# Tuning a nanobody against RuvA

The target is the Holliday junction branch migration complex subunit RuvA, from Bacteria candidate phyla.

Target sequence: MNSFIKGALIQKNPANVIVENNGMGYMLRISLSSYDMLPSSGENVTLYTFLSIKNEEVSIYGFSTEKEKALFLKLIEIPKVGPKTALSVFNAMTPGEFENAILIRNSSMIAKARGISKKIAETIILELSGRLSVDGMRITNDAYEALLALGFNQKDIDSVMKEVMETVEDKNDMESIVREALKRLR

Starting nanobody, numbered sequentially like the target: QVQLQESGGGLVQAGGSLRLSCTTSGLTSSIYLMSWFRQAPGEEREFVGAIAVDDDYTDYADSVKGRFTISRDNAKNTFYLQMNSLKTEDTAVYYCAAREKGKGQGDYYADYWGQGTQVTVSS

The two are predicted to dock like this:
């Protein structure tokens, strides 16, 4: 069951908010992606929540969407990725951009988040590839492996794949993905 | 239209200090975060720090925390990066950037960028 809080948004700033529910104020840590979706101060809000207890410190993490919370929970299962580091992903990119970065194996984009090295970004991609419920994800992984088998290195494939995925239609379509990538890799 | 112009870069000896300025124009009321990034030759662009436009929130990369301070002067429409105890690894082009609420997903880190100013720290 998802945890959430509903109440008046009493205070907001880019890193945290206070939500009042029945006379009690709750401080929640948020990402910039969630901040972008908040209403004006004084208005009612629903935030999805995750309670973290670490070193006797209690922290509540807040999310404007269930998708962001779900991705956050998957991230914190990964070694060396704690709640603060996982939240930093959504300071650097939206949940949708993160999913796309996994889909096309864009480790350089993920590594732009604070506290995430290129090695950690590669681990995130490895652990989460195939765990996202998106119909195109398996086809994209297969296309990626096909390009590797053709002898292109990962850096070159990464450099073209964002544009390729923005260009191709979402049908059929490992062959279309490979074809578009080959145009750009030549 | 939003314009960001960095200035104040130059050559400084290690251990020294330098203050960068970001002069802004055309900021809309929906711009809520000003940031500094840097990029060394052959490296990817790196977050340095950020300041909220309308409150006291600041944040810094671990590599600069305690040495760099972001501030603002609203009368001059200018944001500053004070860099103290400079090291040779701080050598980079420094960029001012702005993030706008509700603009969607522009650039990965920010929606508007300045042209950059070079900082070189010699030993």
């Amino acid at each position: 069951m998802n945890s959430f809080i509903k109440g008046a948004l009493i205070q907001k700033n880019p890193a945290n908010v206070i939500v009042e529910n029945n006379g009690m104020g709750y401080m929640l840590r948020i990402s910039l992606s969630s901040y972008d979706m908040l209403p004006s101060s004084g208005e009612n809000v629903t935030l999805y929540t995750f309670l973290s207890i670490k070193n006797e410190e209690v922290s509540i993490y807040g999310f404007s969407t269930e998708k962001e919370k779900a991705l956050f929970l998957k991230l914190i299962e990964i070694p060396k990725v704690g709640p603060k580091t996982a939240l930093s992903v959504f300071n650097a990119m939206t949940p949708g951009e993160f999913e796309n970065a996994i889909l096309i194996r864009n480790s350089s984009m993920i590594a732009k988040a604070r506290g995430i090295s290129k090695k950690i970004a590669e681990t995130i991609i490895l652990e989460l590839s195939g765990r996202l419920s998106v119909d195109g994800m398996r086809i994209t992984n297969d296309a990626y492996e096909a390009l590797l088998a053709l002898g292109f290195n990962q850096k070159d494939i990464d450099s073209v794949m964002k544009e390729v995925m923005e260009t191709v239609e979402d049908k059929n379509d490992m062959e279309s993905i490979v074809r578009e990538a080959l145009k750009r890799l030549r | 239209q939003v314009q960001l112009q960095e200035s104040g870069g130059g050559l400084v000896q290690a251990g020294g200090s330098l203050r960068l300025s970001c002069t802004t124009s055309g900021l809309t009321s929906s711009i809520y975060l000003m940031s500094w990034f840097r990029q060394a030759p052959g490296e990817e662009r790196e977050f340095v720090g950020a300041i909220a436009v309308d409150d006291d929130y600041t944040d810094y990369a671990d590599s600069v925390k305690g040495r760099f301070t972001i501030s603002r002067d609203n009368a001059k429409n200018t944001f500053y990066l004070q860099m103290n105890s400079l090291k040779t690894e701080d050598t980079a082009v420094y960029y001012c950037a702005a993030r706008e609420k509700g603009k969607g997903q522009g650039d990965y880190y920010a929606d508007y960028w300045g042209q950059g100013t070079q900082v070189t720290v010699s030993s």

All structures and binding outcomes here are computed, and none has been measured experimentally.

## 1. Y57M+Y109W

The binder's Tyr57, in CDR2, rests on the target's Pro14 and Ala15, while its Tyr109, in CDR3, rests on the target's Ala92. Predicted affinity for this variant drops sharply, so the starting design remains the running best. No reliable binding pose emerges. Methionine may be a poor substitute for a flat ring, or tryptophan may be too bulky at 109, but the pair can't be separated.

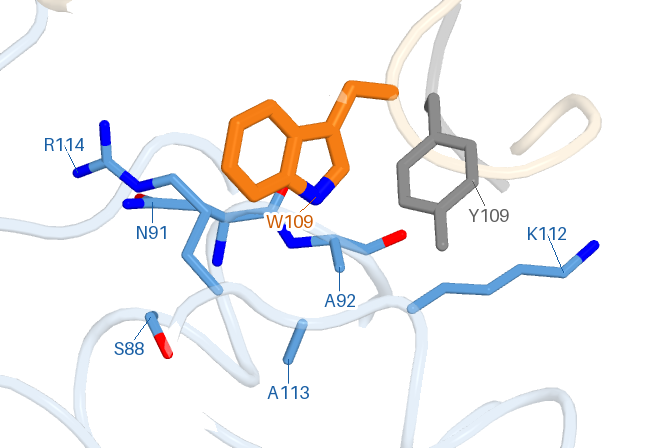
Y109W overlaid on the earlier pose near target Asn91, Ala92 and Lys112, with the old side chain gray, the new one orange and target residues blue. Dashes in these pictures mark polar contacts in a single prediction; a bond that most other predictions lack is treated as absent in the text.

## 2. Y57W+D107G

Binder Tyr57 again starts on the target's Pro14 and Ala15, and Asp107, in CDR3, has no consistent partner. The prediction is a large improvement, and both replacements carry forward.

Trp57 keeps the old contacts and extends to the target's Asn13, while Gly107 grazes target Ala92. A broader ring plausibly covers this loop better, and glycine may help CDR3 settle. Either could account for the gain.

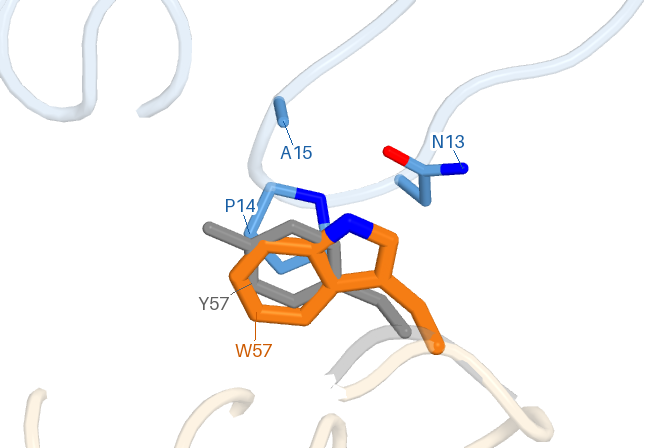
Y57W beside target Asn13, Pro14 and Ala15.

## 3. G104K

Gly104, in the binder's CDR3, only brushes the target's Glu97. G104K is likely beneficial for binding, and it joins the running best.

Lys104 finds no steady partner, but binder Tyr109 gains a backbone-to-backbone hydrogen bond with target Ala92. The benefit may therefore be indirect, through the shape of the loop.

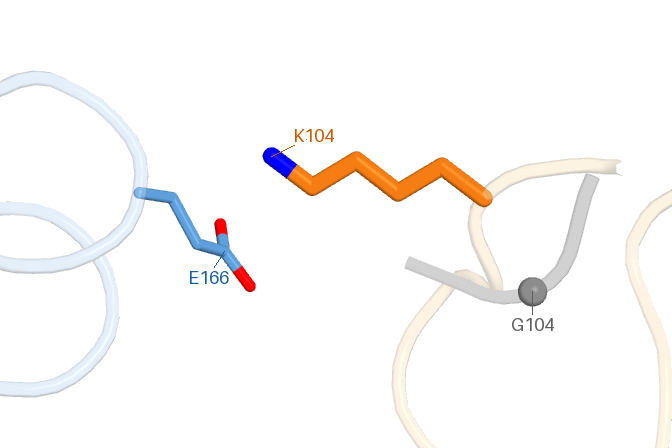
G104K shown with target Glu166.

## 4. D59E

The binder's Asp59, in CDR2, forms a salt bridge with the target's Arg114. Lengthening it to glutamate lowers predicted affinity, so aspartate stays.

The salt bridge survives, but the backbone bond between binder Tyr109 and target Ala92 disappears. Perhaps accommodating the extra methylene nudges the binder out of position.

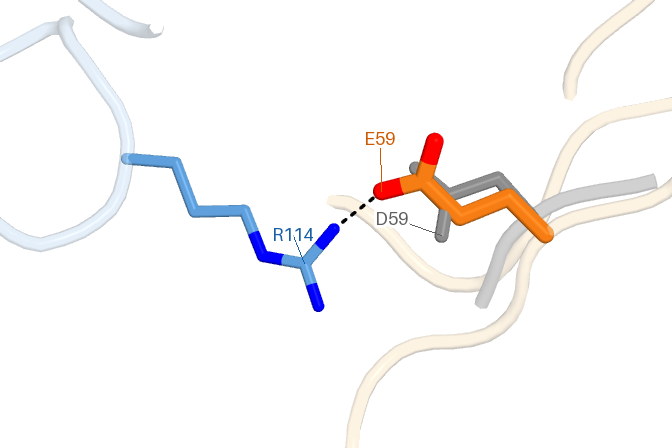
D59E beside target Arg114.

## 5. Y32E+R99Y

Binder Tyr32, in CDR1, lies against the target's Pro14 and Tyr35 and hydrogen-bonds to its Asp36. Binder Arg99, in CDR3, lies on target Leu32 and forms a salt bridge with the same Asp36. The model estimates that this pair greatly diminishes binding, and it is dropped.

The variant has no dependable pose. A likely reason is that Asp36 loses both partners and faces a new negative charge.

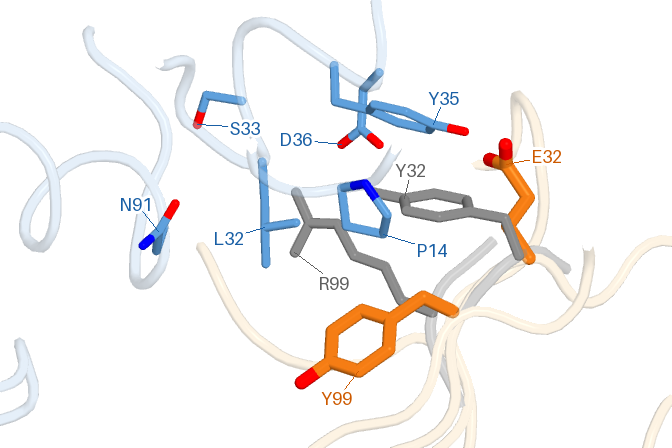
Y32E+R99Y overlaid on the earlier pose, near target Pro14, Leu32, Tyr35 and Asp36.

## 6. D55V+Y109G

Asp55, in the binder's CDR2, skims the target's Lys12 and Asn13. Binder Tyr109 contacts target Leu32, Asn91 and Ala92, and has its backbone bond to Ala92. Carrying these replacements, the binder is expected to attach more firmly, and this becomes the running best.

Val55 sits against target Asn13, and Gly109 keeps the backbone bond. The tyrosine ring thus seems dispensable, though the gain could come from the valine, the glycine or both.

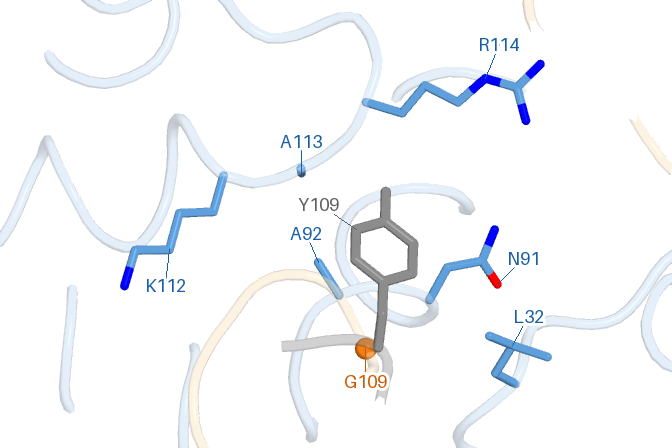
Y109G near target Leu32, Asn91 and Ala92.

## 7. R99K

Binder Arg99 rests on the target's Leu32 and pairs with its Asp36. Predicted affinity falls steeply with lysine, so arginine stays.

Lys99 holds no stable contact. The binder's Leu33 also loses target Pro14, and its Gly109 loses the bond to Ala92. Positive charge alone appears insufficient: the site probably needs arginine's reach and its flat guanidinium group, which can donate several hydrogen bonds.

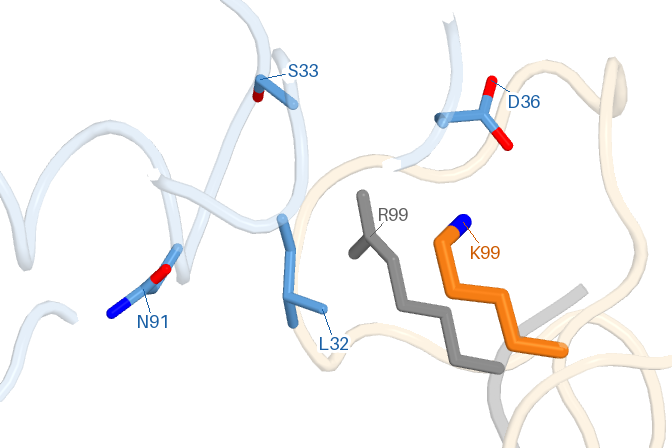
R99K near target Leu32 and Asp36.

## 8. Y32K+K101E

Binder Tyr32 contacts the target's Pro14, Tyr35 and Asp36. Lys101, in CDR3, lies against target Asp36 and hydrogen-bonds to the backbone of Leu38, despite the like charge of target Lys12 nearby. The computed result is a major setback, and neither replacement is kept.

The new Lys32 only grazes target Tyr35, and Glu101 only grazes Lys12. Binder Gly107 and Tyr108 pick up contacts with target Asn91 and Leu32, respectively, but binder Leu33 and Ala52 lose Pro14, and Phe47 loses Arg114. Giving up two partners of Asp36 probably loosens the wider interface.

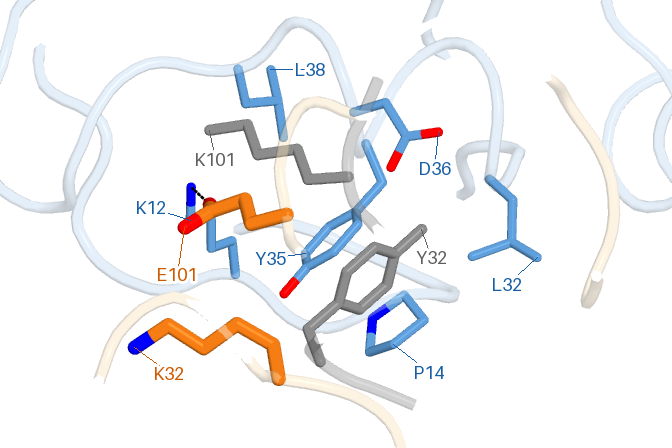
Y32K+K101E near target Lys12, Pro14, Tyr35, Asp36 and Leu38.

## 9. K104N+G106Y

Binder Lys104 now lightly touches the target's Glu97, and neighboring Gly106 brushes target Ala92, Glu97 and Met109. This pair is likely about neutral for binding, and the running best stands.

Asn104 stays marginal, while Tyr106 lies against target Glu97 and Met109. Added contact here brings no net benefit, unless losing the lysine cancels it.

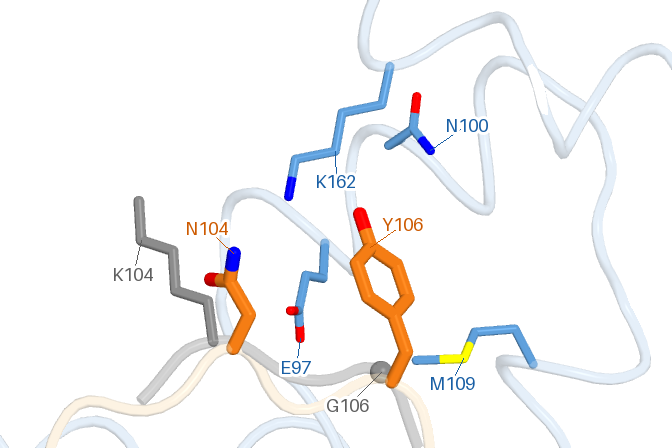
K104N+G106Y near target Glu97 and Met109.

## 10. Q105Y

Gln105, in the binder's CDR3, makes only glancing contact with the target's Glu97. Tyrosine leaves predicted affinity essentially unchanged and is not adopted. Its contact with Glu97 is just as faint, which suggests that this side chain contributes little.

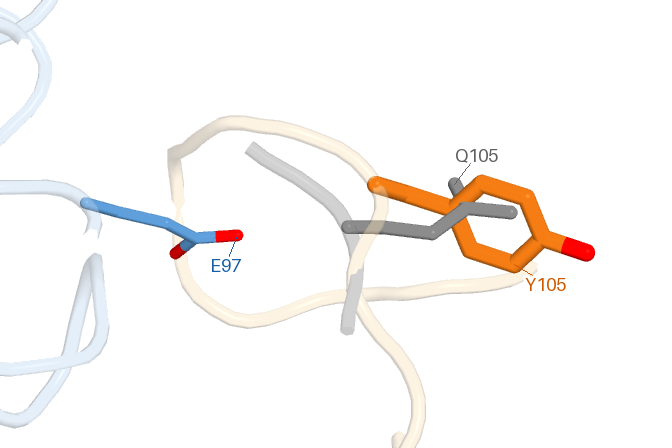
Q105Y beside target Glu97.

## 11. W57Y+R99M

Binder Trp57 covers the target's Asn13, Pro14 and Ala15 and now also hydrogen-bonds to Asn13. Binder Arg99 engages target Leu32 and Asp36. The model estimates much weaker binding, so both originals stay.

No convincing pose is found. Methionine cannot form the salt bridge, and since Tyr57 supported a pose in the starting design, losing arginine is the stronger suspect. The smaller ring may add to the damage.

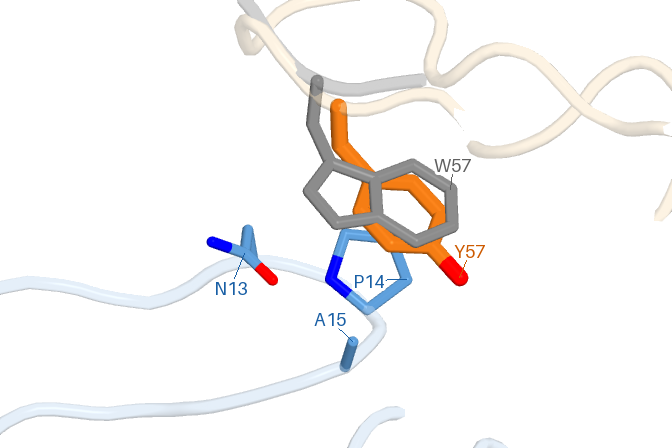
W57Y beside target Asn13, Pro14 and Ala15.

## 12. G109T

Binder Gly109 bonds backbone to backbone with the target's Ala92. With threonine there, the binder is expected to attach far less firmly, and glycine is retained.

Thr109 touches Ala92 but loses the hydrogen bond, and a new salt bridge from framework Glu44 to target Lys112 doesn't compensate. Tyrosine could make that bond, so size alone is an unlikely explanation. Branching at the beta carbon may hinder the required backbone shape.

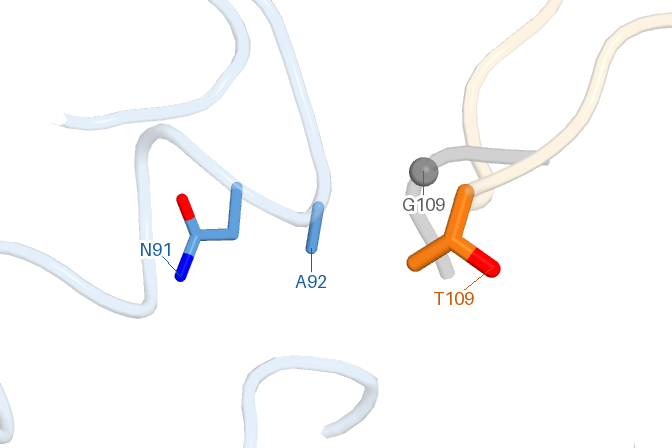
G109T beside target Asn91 and Ala92.

## 13. W57Y+D59Y

Binder Trp57 sits on the target's Asn13, Pro14 and Ala15, and binder Asp59 pairs with target Arg114. Predicted affinity goes down dramatically, and the variant is discarded.

It cannot be placed on the target with confidence. Shrinking the ring while removing the salt bridge plausibly weakens both CDR2 anchors, though their shares are unknown.

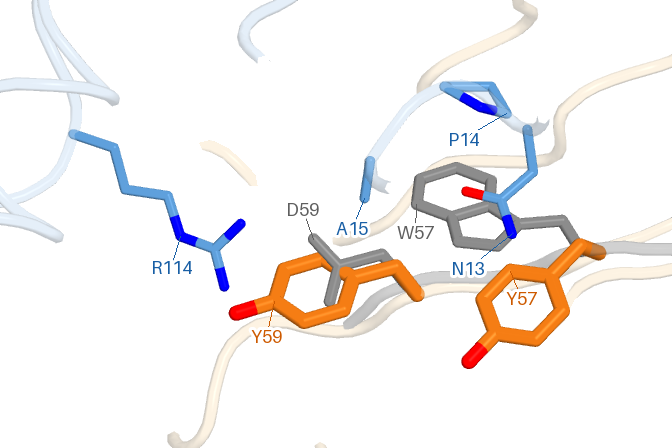
W57Y+D59Y overlaid on the earlier pose, near target Asn13, Pro14, Ala15 and Arg114.

## 14. G102Y+G106P

In the binder's CDR3, Gly102 skims the target's Asp36, and Gly106 skims its Ala92, Glu97 and Met109. The prediction is a severe setback, so both glycines remain.

There is no trustworthy pose to inspect. Position 106 accepted tyrosine in variant 9, so glycine is apparently not essential there. Proline's rigid backbone, or the bulk at 102, may distort the loop.

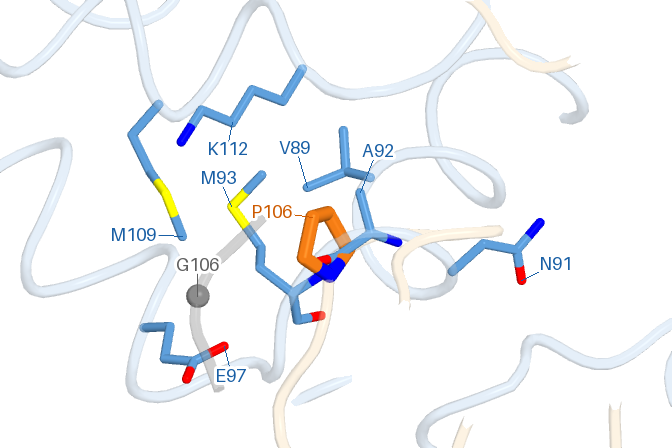
G106P overlaid on the earlier pose, near target Ala92, Glu97 and Met109.

## 15. K101D

Binder Lys101 contacts the target's Asp36 and the Leu38 backbone, close to target Lys12. K101D is likely very detrimental to binding and is not kept.

Asp101 forms a salt bridge with Lys12 and touches target Tyr35, but the pose shifts. Binder Glu44 gains target Lys112, and binder Asp62 gains Arg114 and Gly115. Meanwhile, binder Leu33 and Arg99 come off target Leu32, and Trp57 loses its packing on Asn13. Lysine's contacts seem to be worth more than relieving the repulsion from Lys12, which also fits variant 8.

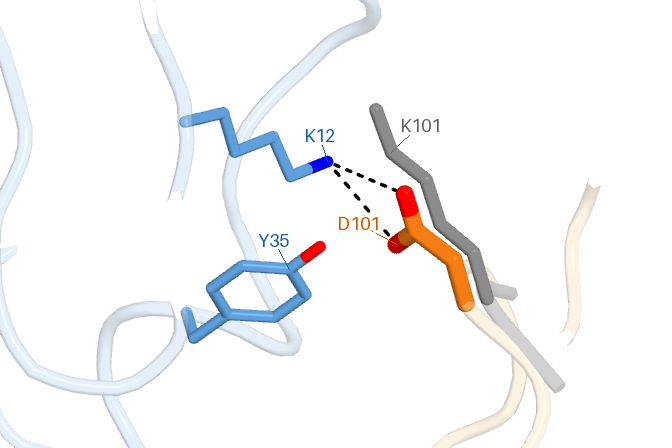
K101D near target Lys12 and Tyr35, with the old binder overlaid on the new pose.

## 16. Y108W+G109I

Binder Tyr108 and Gly109 each make a backbone hydrogen bond to the target's Ala92, and Tyr108 also leans on target Lys112. These replacements lower predicted affinity, leaving the running best unchanged.

Trp108 keeps the Lys112 contact and Ile109 reaches target Leu32 and Asn91, but both backbone bonds vanish. Isoleucine is beta-branched like threonine, so the same problem may apply, although tryptophan could contribute.

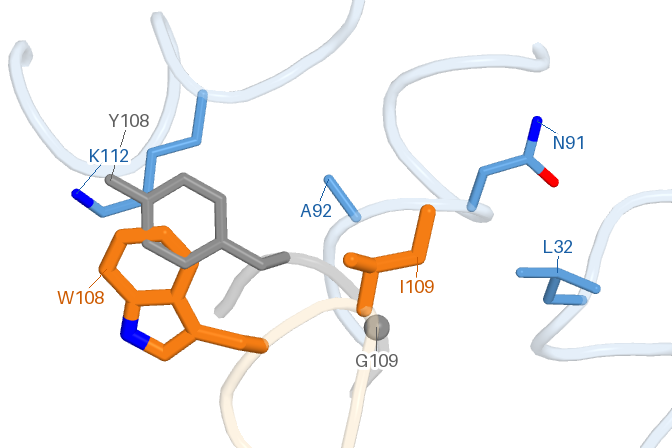
Y108W+G109I near target Leu32, Asn91, Ala92 and Lys112, with the old binder overlaid on the new pose.

## The best design and what RuvA wants

The overall best is variant 6, which carries D55V+Y57W+G104K+D107G+Y109G. It is predicted to bind far better than the starting nanobody, with a confidently modelled interface.

Final sequence: QVQLQESGGGLVQAGGSLRLSCTTSGLTSSIYLMSWFRQAPGEEREFVGAIAVDVDWTDYADSVKGRFTISRDNAKNTFYLQMNSLKTEDTAVYYCAAREKGKKQGGYGADYWGQGTQVTVSS

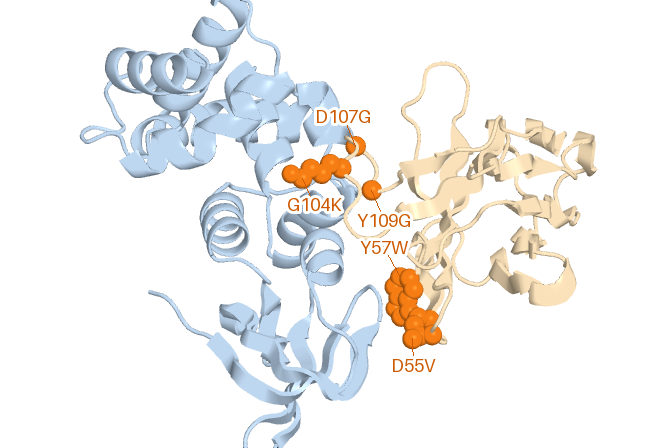
The final complex, with the target pale blue, the binder pale orange and the changed side chains as orange spheres.

Around the target's Asp36, the predictions favor the binder's Tyr32, Arg99 and Lys101. Even lysine falls short at 99, and acidic residues are best avoided at 101.

Over target Asn13, Pro14 and Ala15, they favor a broad aromatic ring at binder position 57, supported by Leu33, Ala52 and Val55. Trp57 and Val55 each arrived with another replacement, so their individual value is uncertain. At target Arg114, they prefer the short acid Asp59, alongside the framework's Phe47 and the Tyr60 backbone.

Target Ala92 is held through the backbone of binder Gly107, Tyr108 and Gly109. The predictions favor preserving those hydrogen bonds and avoiding beta-branched residues at 109. Lysine is preferred over glycine at 104, probably indirectly, while aromatic rings at 105 or 106 show no clear gain.